Side-chain swaps in a nanobody designed against a DUF2116 protein

The target was a DUF2116 family Zn-ribbon domain-containing protein from Bacteroidales.

Target sequence: MKNLEEESRGRCLECGDALPYGRSDMKFCCVSCKSRYHYVNGGYLKGLRLKTIGALDRNHEILESLLEKGVTSMNIPDLAQMGYRFDCITSYHKVRNHSEYRCFDLKYYMSESRIFGLSRVAAMKSPAKKG

Starting nanobody, numbered sequentially along the chain: QVQLQESGGGLVQAGGSLRLSCAASGTIEDALLVGWYRQAPGKEREFVAAIAGPNLIIYADSVKGRFTISRDNAKNTVYLQMNSLKPEDTAVYYCAVLLYDERTGPVLKYWGQGTQVTVSS

The two are predicted to dock like this:
Amino acid sequence: MKNLEEESRGRCLECGDALPYGRSDMKFCCVSCKSRYHYVNGGYLKGLRLKTIGALDRNHEILESLLEKGVTSMNIPDLAQMGYRFDCITSYHKVRNHSEYRCFDLKYYMSESRIFGLSRVAAMKSPAKKG
Amino acid sequence: QVQLQESGGGLVQAGGSLRLSCAASGTIEDALLVGWYRQAPGKEREFVAAIAGPNLIIYADSVKGRFTISRDNAKNTVYLQMNSLKPEDTAVYYCAVLLYDERTGPVLKYWGQGTQVTVSS
Repeated sequence: MKNLEEESRGRCLECGDALPYGRSDMKFCCVSCKSRYHYVNGGYLKGLRLKTIGALDRNHEILESLLEKGVTSMNIPDLAQMGYRFDCITSYHKVRNHSEYRCFDLKYYMSESRIFGLSRVAAMKSPAKKG
Repeated sequence: QVQLQESGGGLVQAGGSLRLSCAASGTIEDALLVGWYRQAPGKEREFVAAIAGPNLIIYADSVKGRFTISRDNAKNTVYLQMNSLKPEDTAVYYCAVLLYDERTGPVLKYWGQGTQVTVSS
């Protein structure tokens, strides 16, 4: 896949002026154009942020659905099959001999190939329905 | 679509080592899980090892301490280093990749063609 920043161009990506002769790896005619281009065209970072937030929301929905069914333990490959992304968590810390993971107000522990102890974080207020 | 191609299988004596490779035709960096499964004759396919997320590595109890999974995201390749091989490790080994596609919604599971590992006593 071709990355837009990898394209060699004879023109500045921001203003369209001709780039200095002989530098095919240059994308901007000056620092000001480079800065404005990345500021205005932050759509890459916005898209990345939205994907991450979406993954966190989906992870929470998955964990909530398990908790509603009384399921508090599951094999990691099975959880992945439900669409769970293990790199999208809101906090982590070690508790005794286990790693505790949190996705918003839900927590679980991990041991070898399973999650277990899925529950709502006790320090969180009971959810008043917020839309 | 992702195409997966395993390599590195073969015949080896008990106690020996093999290194399996799985080359993917596209990026696997955002995969929900990349891993290895195996199927011995007359048995169901069983989990061997996986990487979920950037550094969550899990192993089946039967291979823990003997097998090591790793990946090279730049090469879109997953590896399985198999040491201290036993006859009961004899199986066809399959690479698996789980992806989520927001447009279709379901988790998409891709399998390689498999590579035979035979461990002689």

All structures and binding effects described here were computed; none were measured.

The first design made the swaps Leu56Asn and Val107Ala in the starting nanobody, the initial reference. It underperformed badly in silico. Leu56 in CDR2 had rested against the target's Ile76, Phe86 and Met110, and Val107 in CDR3 against its Gln81, but the variant could not be placed reliably. A polar amide probably suited that greasy patch poorly, though the shorter side chain at 107 may also have mattered.

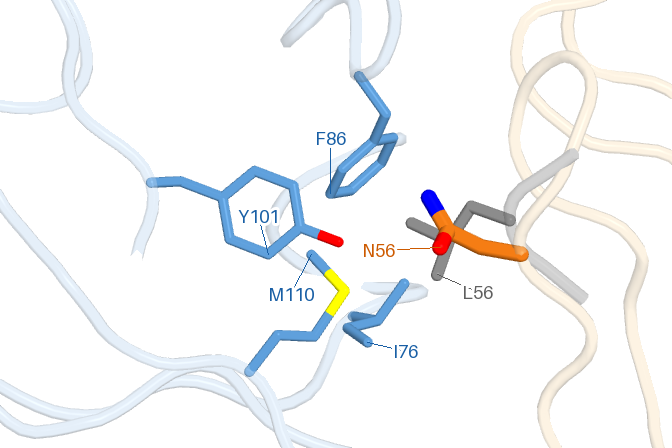
Leu56Asn is shown near target Ile76, Phe86 and Met110, with the old side chain gray, the new one orange and target residues blue. These views use one predicted model apiece and draw its polar contacts as dashes; the text counts only contacts that most of the models share.

The next design combined Leu33Trp with Gly53Leu and was predicted to diminish binding sharply. Leu33 in CDR1 had sat against target Pro77 and Ala80, while Gly53 in CDR2 had no steady partner. No dependable complex emerged. Tryptophan may have been too bulky, or the loop may have needed glycine's flexibility.

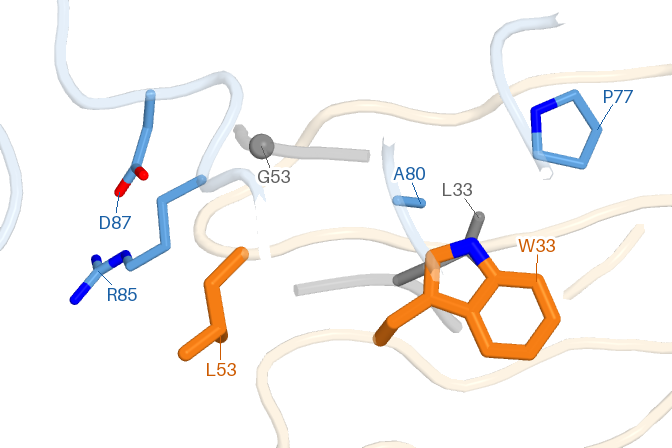
Leu33Trp and Gly53Leu appear with target Pro77, Ala80, Arg85 and Asp87.

With Ala52Met and Val107Tyr, the nanobody greatly underperformed the reference in silico. Ala52 in CDR2 had touched target Phe86, and Val107 had met target Gln81. Both replacements were much larger, so crowding was plausible, but the variant's placement was too uncertain to tell.

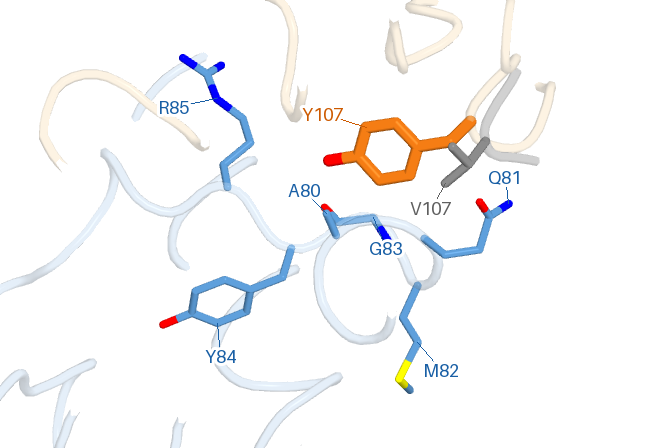
Val107Tyr, laid onto the reference's pose, is shown with target Ala80 through Arg85.

Ile58Val and Leu98Val together were predicted to boost binding, and this design became the reference. In CDR2, Val58 kept isoleucine's contacts with target Ile76, Pro77 and Ser113. In CDR3, Val98 still met target Gln81 but no longer reached Ala80. The binder's Lys109 also settled against Gln81, while its Glu102 lost a salt bridge to target Arg58. Smaller hydrophobic side chains perhaps let the surfaces fit more comfortably, though neither swap was tested alone.

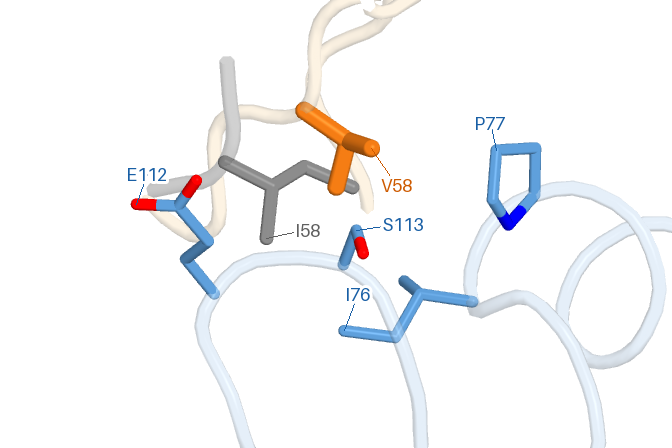
Ile58Val is shown with target Ile76, Pro77, Glu112 and Ser113.

Leu32Met and Leu33His came next, and predicted binding diminished steeply. In CDR1, Leu32 had lain against target Gly83 and Arg85, and Leu33 against Pro77 and Ala80. The variant had no trustworthy binding mode. Polar histidine was probably a poor partner for proline and alanine, although methionine's share was unknown.

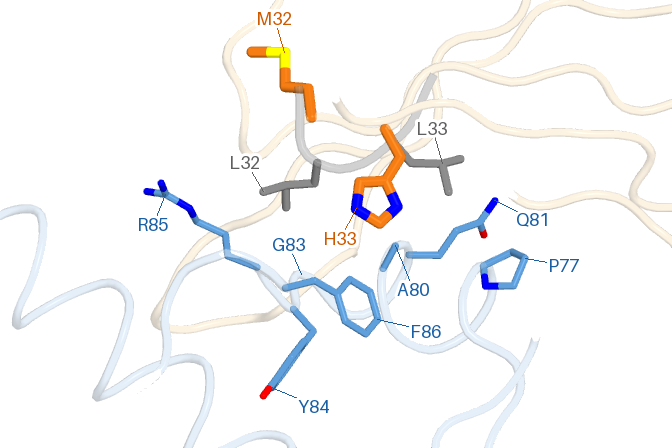
Leu32Met and Leu33His are overlaid on the reference's pose near target Pro77, Ala80, Gly83 and Arg85.

A design carrying Ala52Val and Glu102Trp outperformed the reference in silico and replaced it. Where alanine had reached only target Phe86, Val52 also touched Ile76 and Ala80, apparently filling a hydrophobic space. Trp102 kept glutamate's contact with target Lys51 and added Leu50, and the backbone of binder Gly105 gained a hydrogen bond to target Arg58. Either swap could have supplied the benefit.

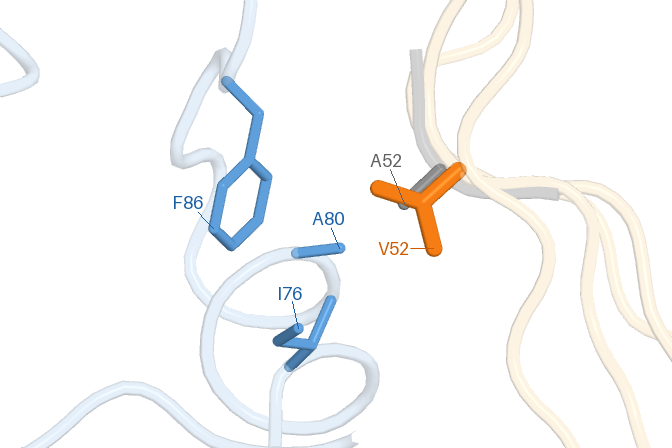
Ala52Val appears beside target Ile76, Ala80 and Phe86.

The following design paired the reversal Trp102Glu with Pro106Lys. It was predicted to boost binding, and both swaps were carried forward. Glu102 stayed against target Lys51 but gave up Leu50, and neither proline nor lysine at CDR3 position 106 held a steady contact. The contacts therefore did not explain the gain. Glutamate's charge may have suited the nearby Lys51, or removing proline may have relaxed the loop.

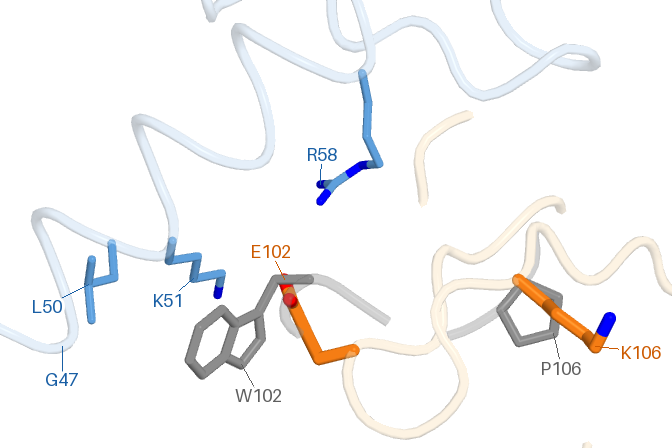
Trp102Glu and Pro106Lys are shown with target Gly47, Leu50, Lys51 and Arg58.

Leu33Phe with Val52Lys underperformed by a wide margin in silico. Leu33 and Val52 had together covered target Ile76, Pro77, Ala80 and Phe86, and no reliable arrangement was found after the swaps. Burying lysine's charge on that nonpolar surface would probably be costly, and phenylalanine may have added crowding.

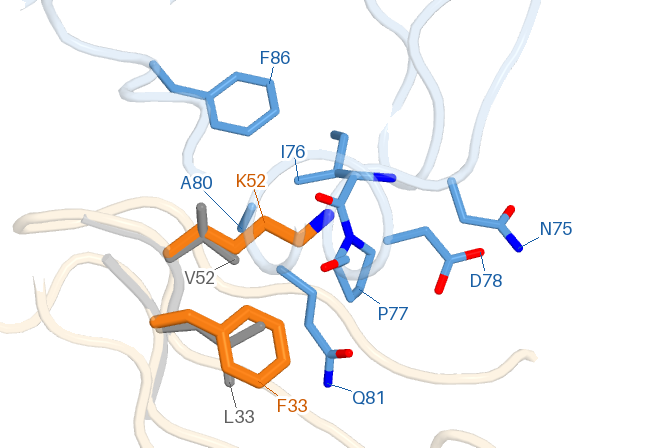
Leu33Phe and Val52Lys are superimposed on the reference's pose near target Ile76, Pro77, Ala80 and Phe86.

Predicted binding diminished when Val98Leu was combined with Glu102Asp. Leu98 touched target Gln81 as valine had, but the shorter Asp102 only grazed target Lys51 and Arg58, where glutamate had rested on Lys51. Binder Val52 also lost target Ala80, and binder Val107 lost target Gly83. Even these conservative swaps seemed to shift the fit elsewhere.

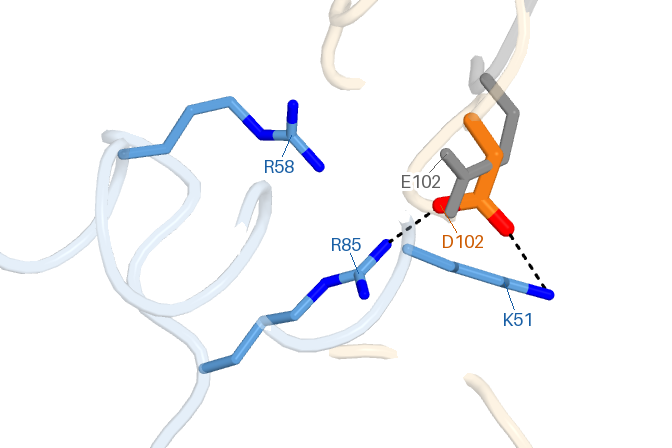
Glu102Asp is drawn with target Lys51, Arg58 and Arg85.

Tyr100Gln and Glu102Tyr, both in CDR3, left predicted binding about the same, so the reference stayed. Tyr100 had leaned on target Arg58 and hydrogen-bonded to it, whereas Gln100 bonded to target Arg85 and the backbone of Gly83. Tyr102 maintained the contact with target Lys51, while binder Val107 lost Gly83. The new hydrogen bonds may have offset the losses.

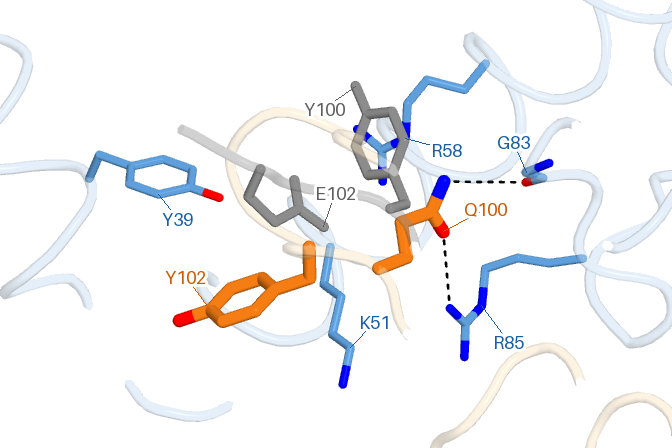
Tyr100Gln and Glu102Tyr appear with target Lys51, Arg58, Gly83 and Arg85.

The design with Val98His and Glu102Gln underperformed severely in silico. His98 still met target Gln81, but Gln102 merely brushed target Lys51 and Arg58, and binder Val107 again lost target Gly83. These modest changes did not fully account for so large a drop. Histidine may have fitted poorly in valine's place, or the looser contact at 102 may have contributed.

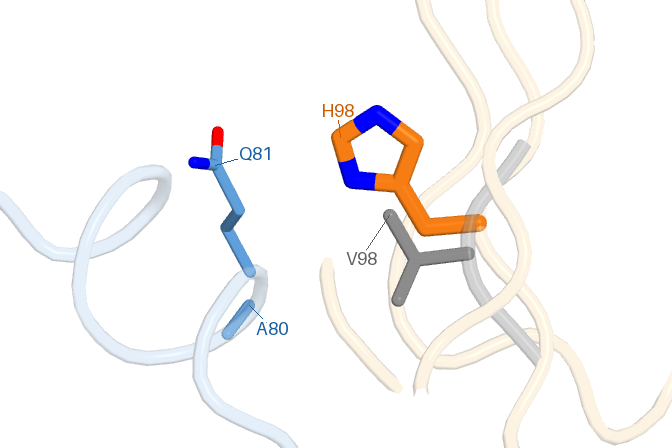
Val98His is shown beside target Ala80 and Gln81.

Leu32Phe plus Tyr100Asn roughly matched the reference in silico and was not kept. Phe32 lay against target Gly83 and Arg85, as leucine had. Asn100 preserved the hydrogen bond to target Arg58 without tyrosine's packing, and binder Glu102 lost target Lys51. Both swapped positions appeared tolerant, unless opposing effects had cancelled.

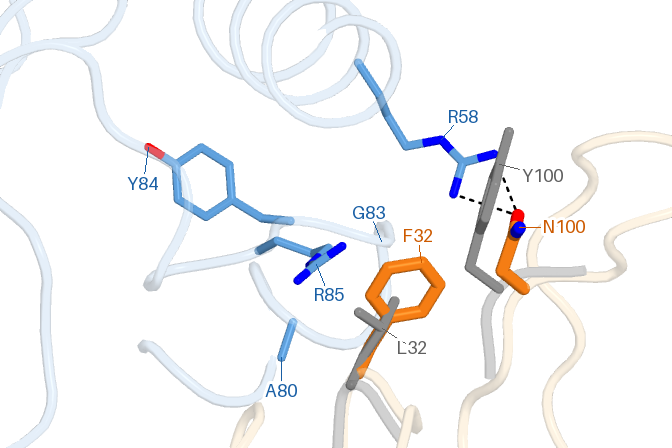
Leu32Phe and Tyr100Asn are drawn with target Arg58, Gly83 and Arg85.

Val52Ala and Pro54Ala made little difference to predicted binding, and the reference stood. Ala52 retained target Phe86 but lost Ile76 and Ala80. Where Pro54 had pressed against target Asp87, Ala54 offered it a backbone hydrogen bond, which proline, lacking an amide hydrogen, cannot donate. Binder Asp30 also gained a salt bridge with target Lys51. These polar gains possibly balanced the lost packing.

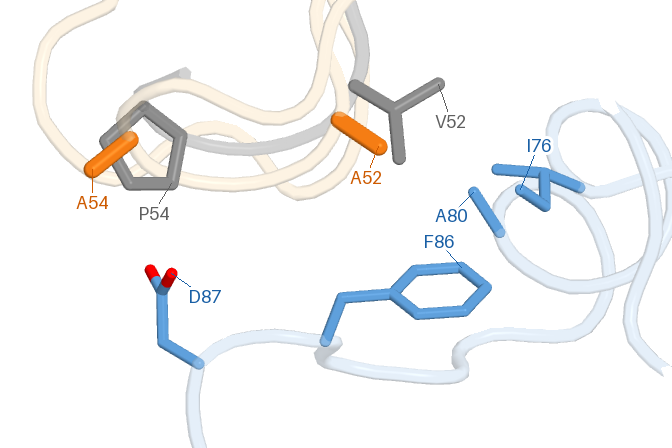
Val52Ala and Pro54Ala appear with target Ile76, Ala80, Phe86 and Asp87.

Another design introduced Leu33Thr and Val52Trp, which were predicted to diminish binding greatly. The old side chains had fitted against target Ile76, Pro77, Ala80 and Phe86; the new ones could not be located with confidence. Tryptophan probably overfilled a space suited to alanine or valine, and threonine offered less hydrophobic surface than leucine.

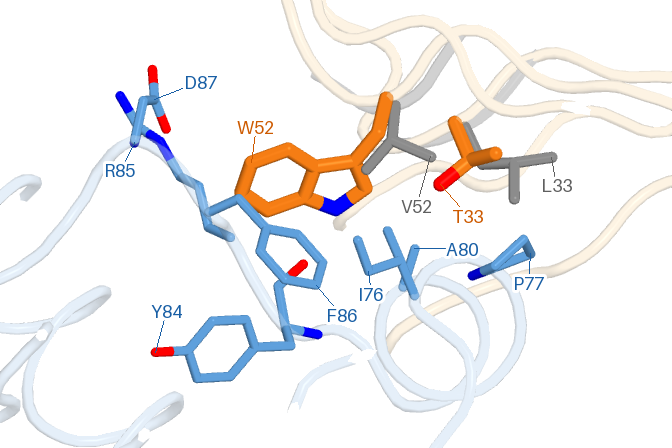
Leu33Thr and Val52Trp are laid onto the reference's pose near target Ile76, Pro77, Ala80 and Phe86.

Given Leu32His and Leu33Arg, the nanobody underperformed heavily in silico. The leucines had covered target Gly83, Arg85, Pro77 and Ala80, and the model found no convincing complex without them. A long, charged arginine likely mismatched the nonpolar Pro77 and Ala80, although histidine's effect could not be separated.

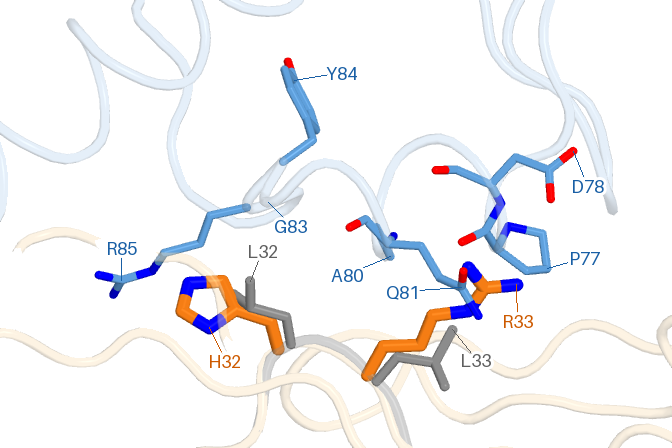
Leu32His and Leu33Arg are overlaid on the reference's pose near target Pro77, Ala80, Gly83 and Arg85.

The best design overall was the one produced by Trp102Glu and Pro106Lys. It differed from the start by Ala52Val, Ile58Val, Leu98Val and Pro106Lys, far outperformed it in silico, and had a confidently predicted interface.

Final sequence: QVQLQESGGGLVQAGGSLRLSCAASGTIEDALLVGWYRQAPGKEREFVAAIVGPNLIVYADSVKGRFTISRDNAKNTVYLQMNSLKPEDTAVYYCAVVLYDERTGKVLKYWGQGTQVTVSS

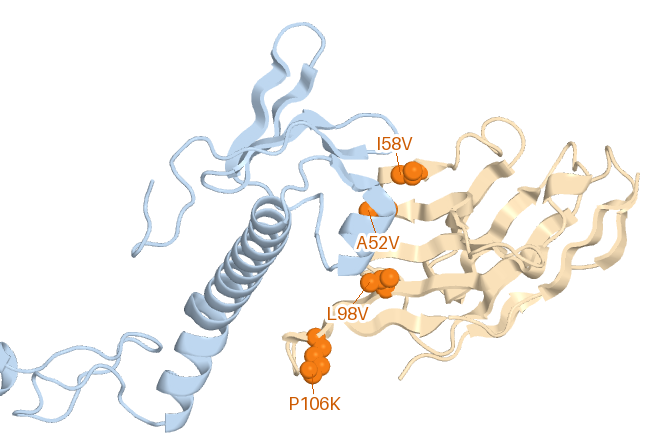
The final complex is shown with the target pale blue, the binder pale orange and side chains that differ from the start as orange spheres.

Against this target, the predictions favored compact hydrophobic side chains over Ile76, Pro77, Ala80, Phe86 and Met110, supplied by the binder's Leu33, Val52, Leu56 and Val58 with support from framework Phe47. Around target Gln81, they favored a small Val98 alongside hydrogen bonds from binder Tyr37 and Lys109, with binder Val107 on target Gly83. Binder Lys64 added a salt bridge to target Glu112.

Other binder positions allowed more choice: leucine or phenylalanine at 32, proline or alanine at 54, a hydrogen-bonding side chain at 100, and one able to rest on target Lys51 at 102, where the best design had glutamate. The predictions argued against replacing Leu33, placing bulk or charge at 52, making 56 polar, enlarging 98 or resizing Val107. Since the swaps always came in pairs, each of these preferences remained an inference.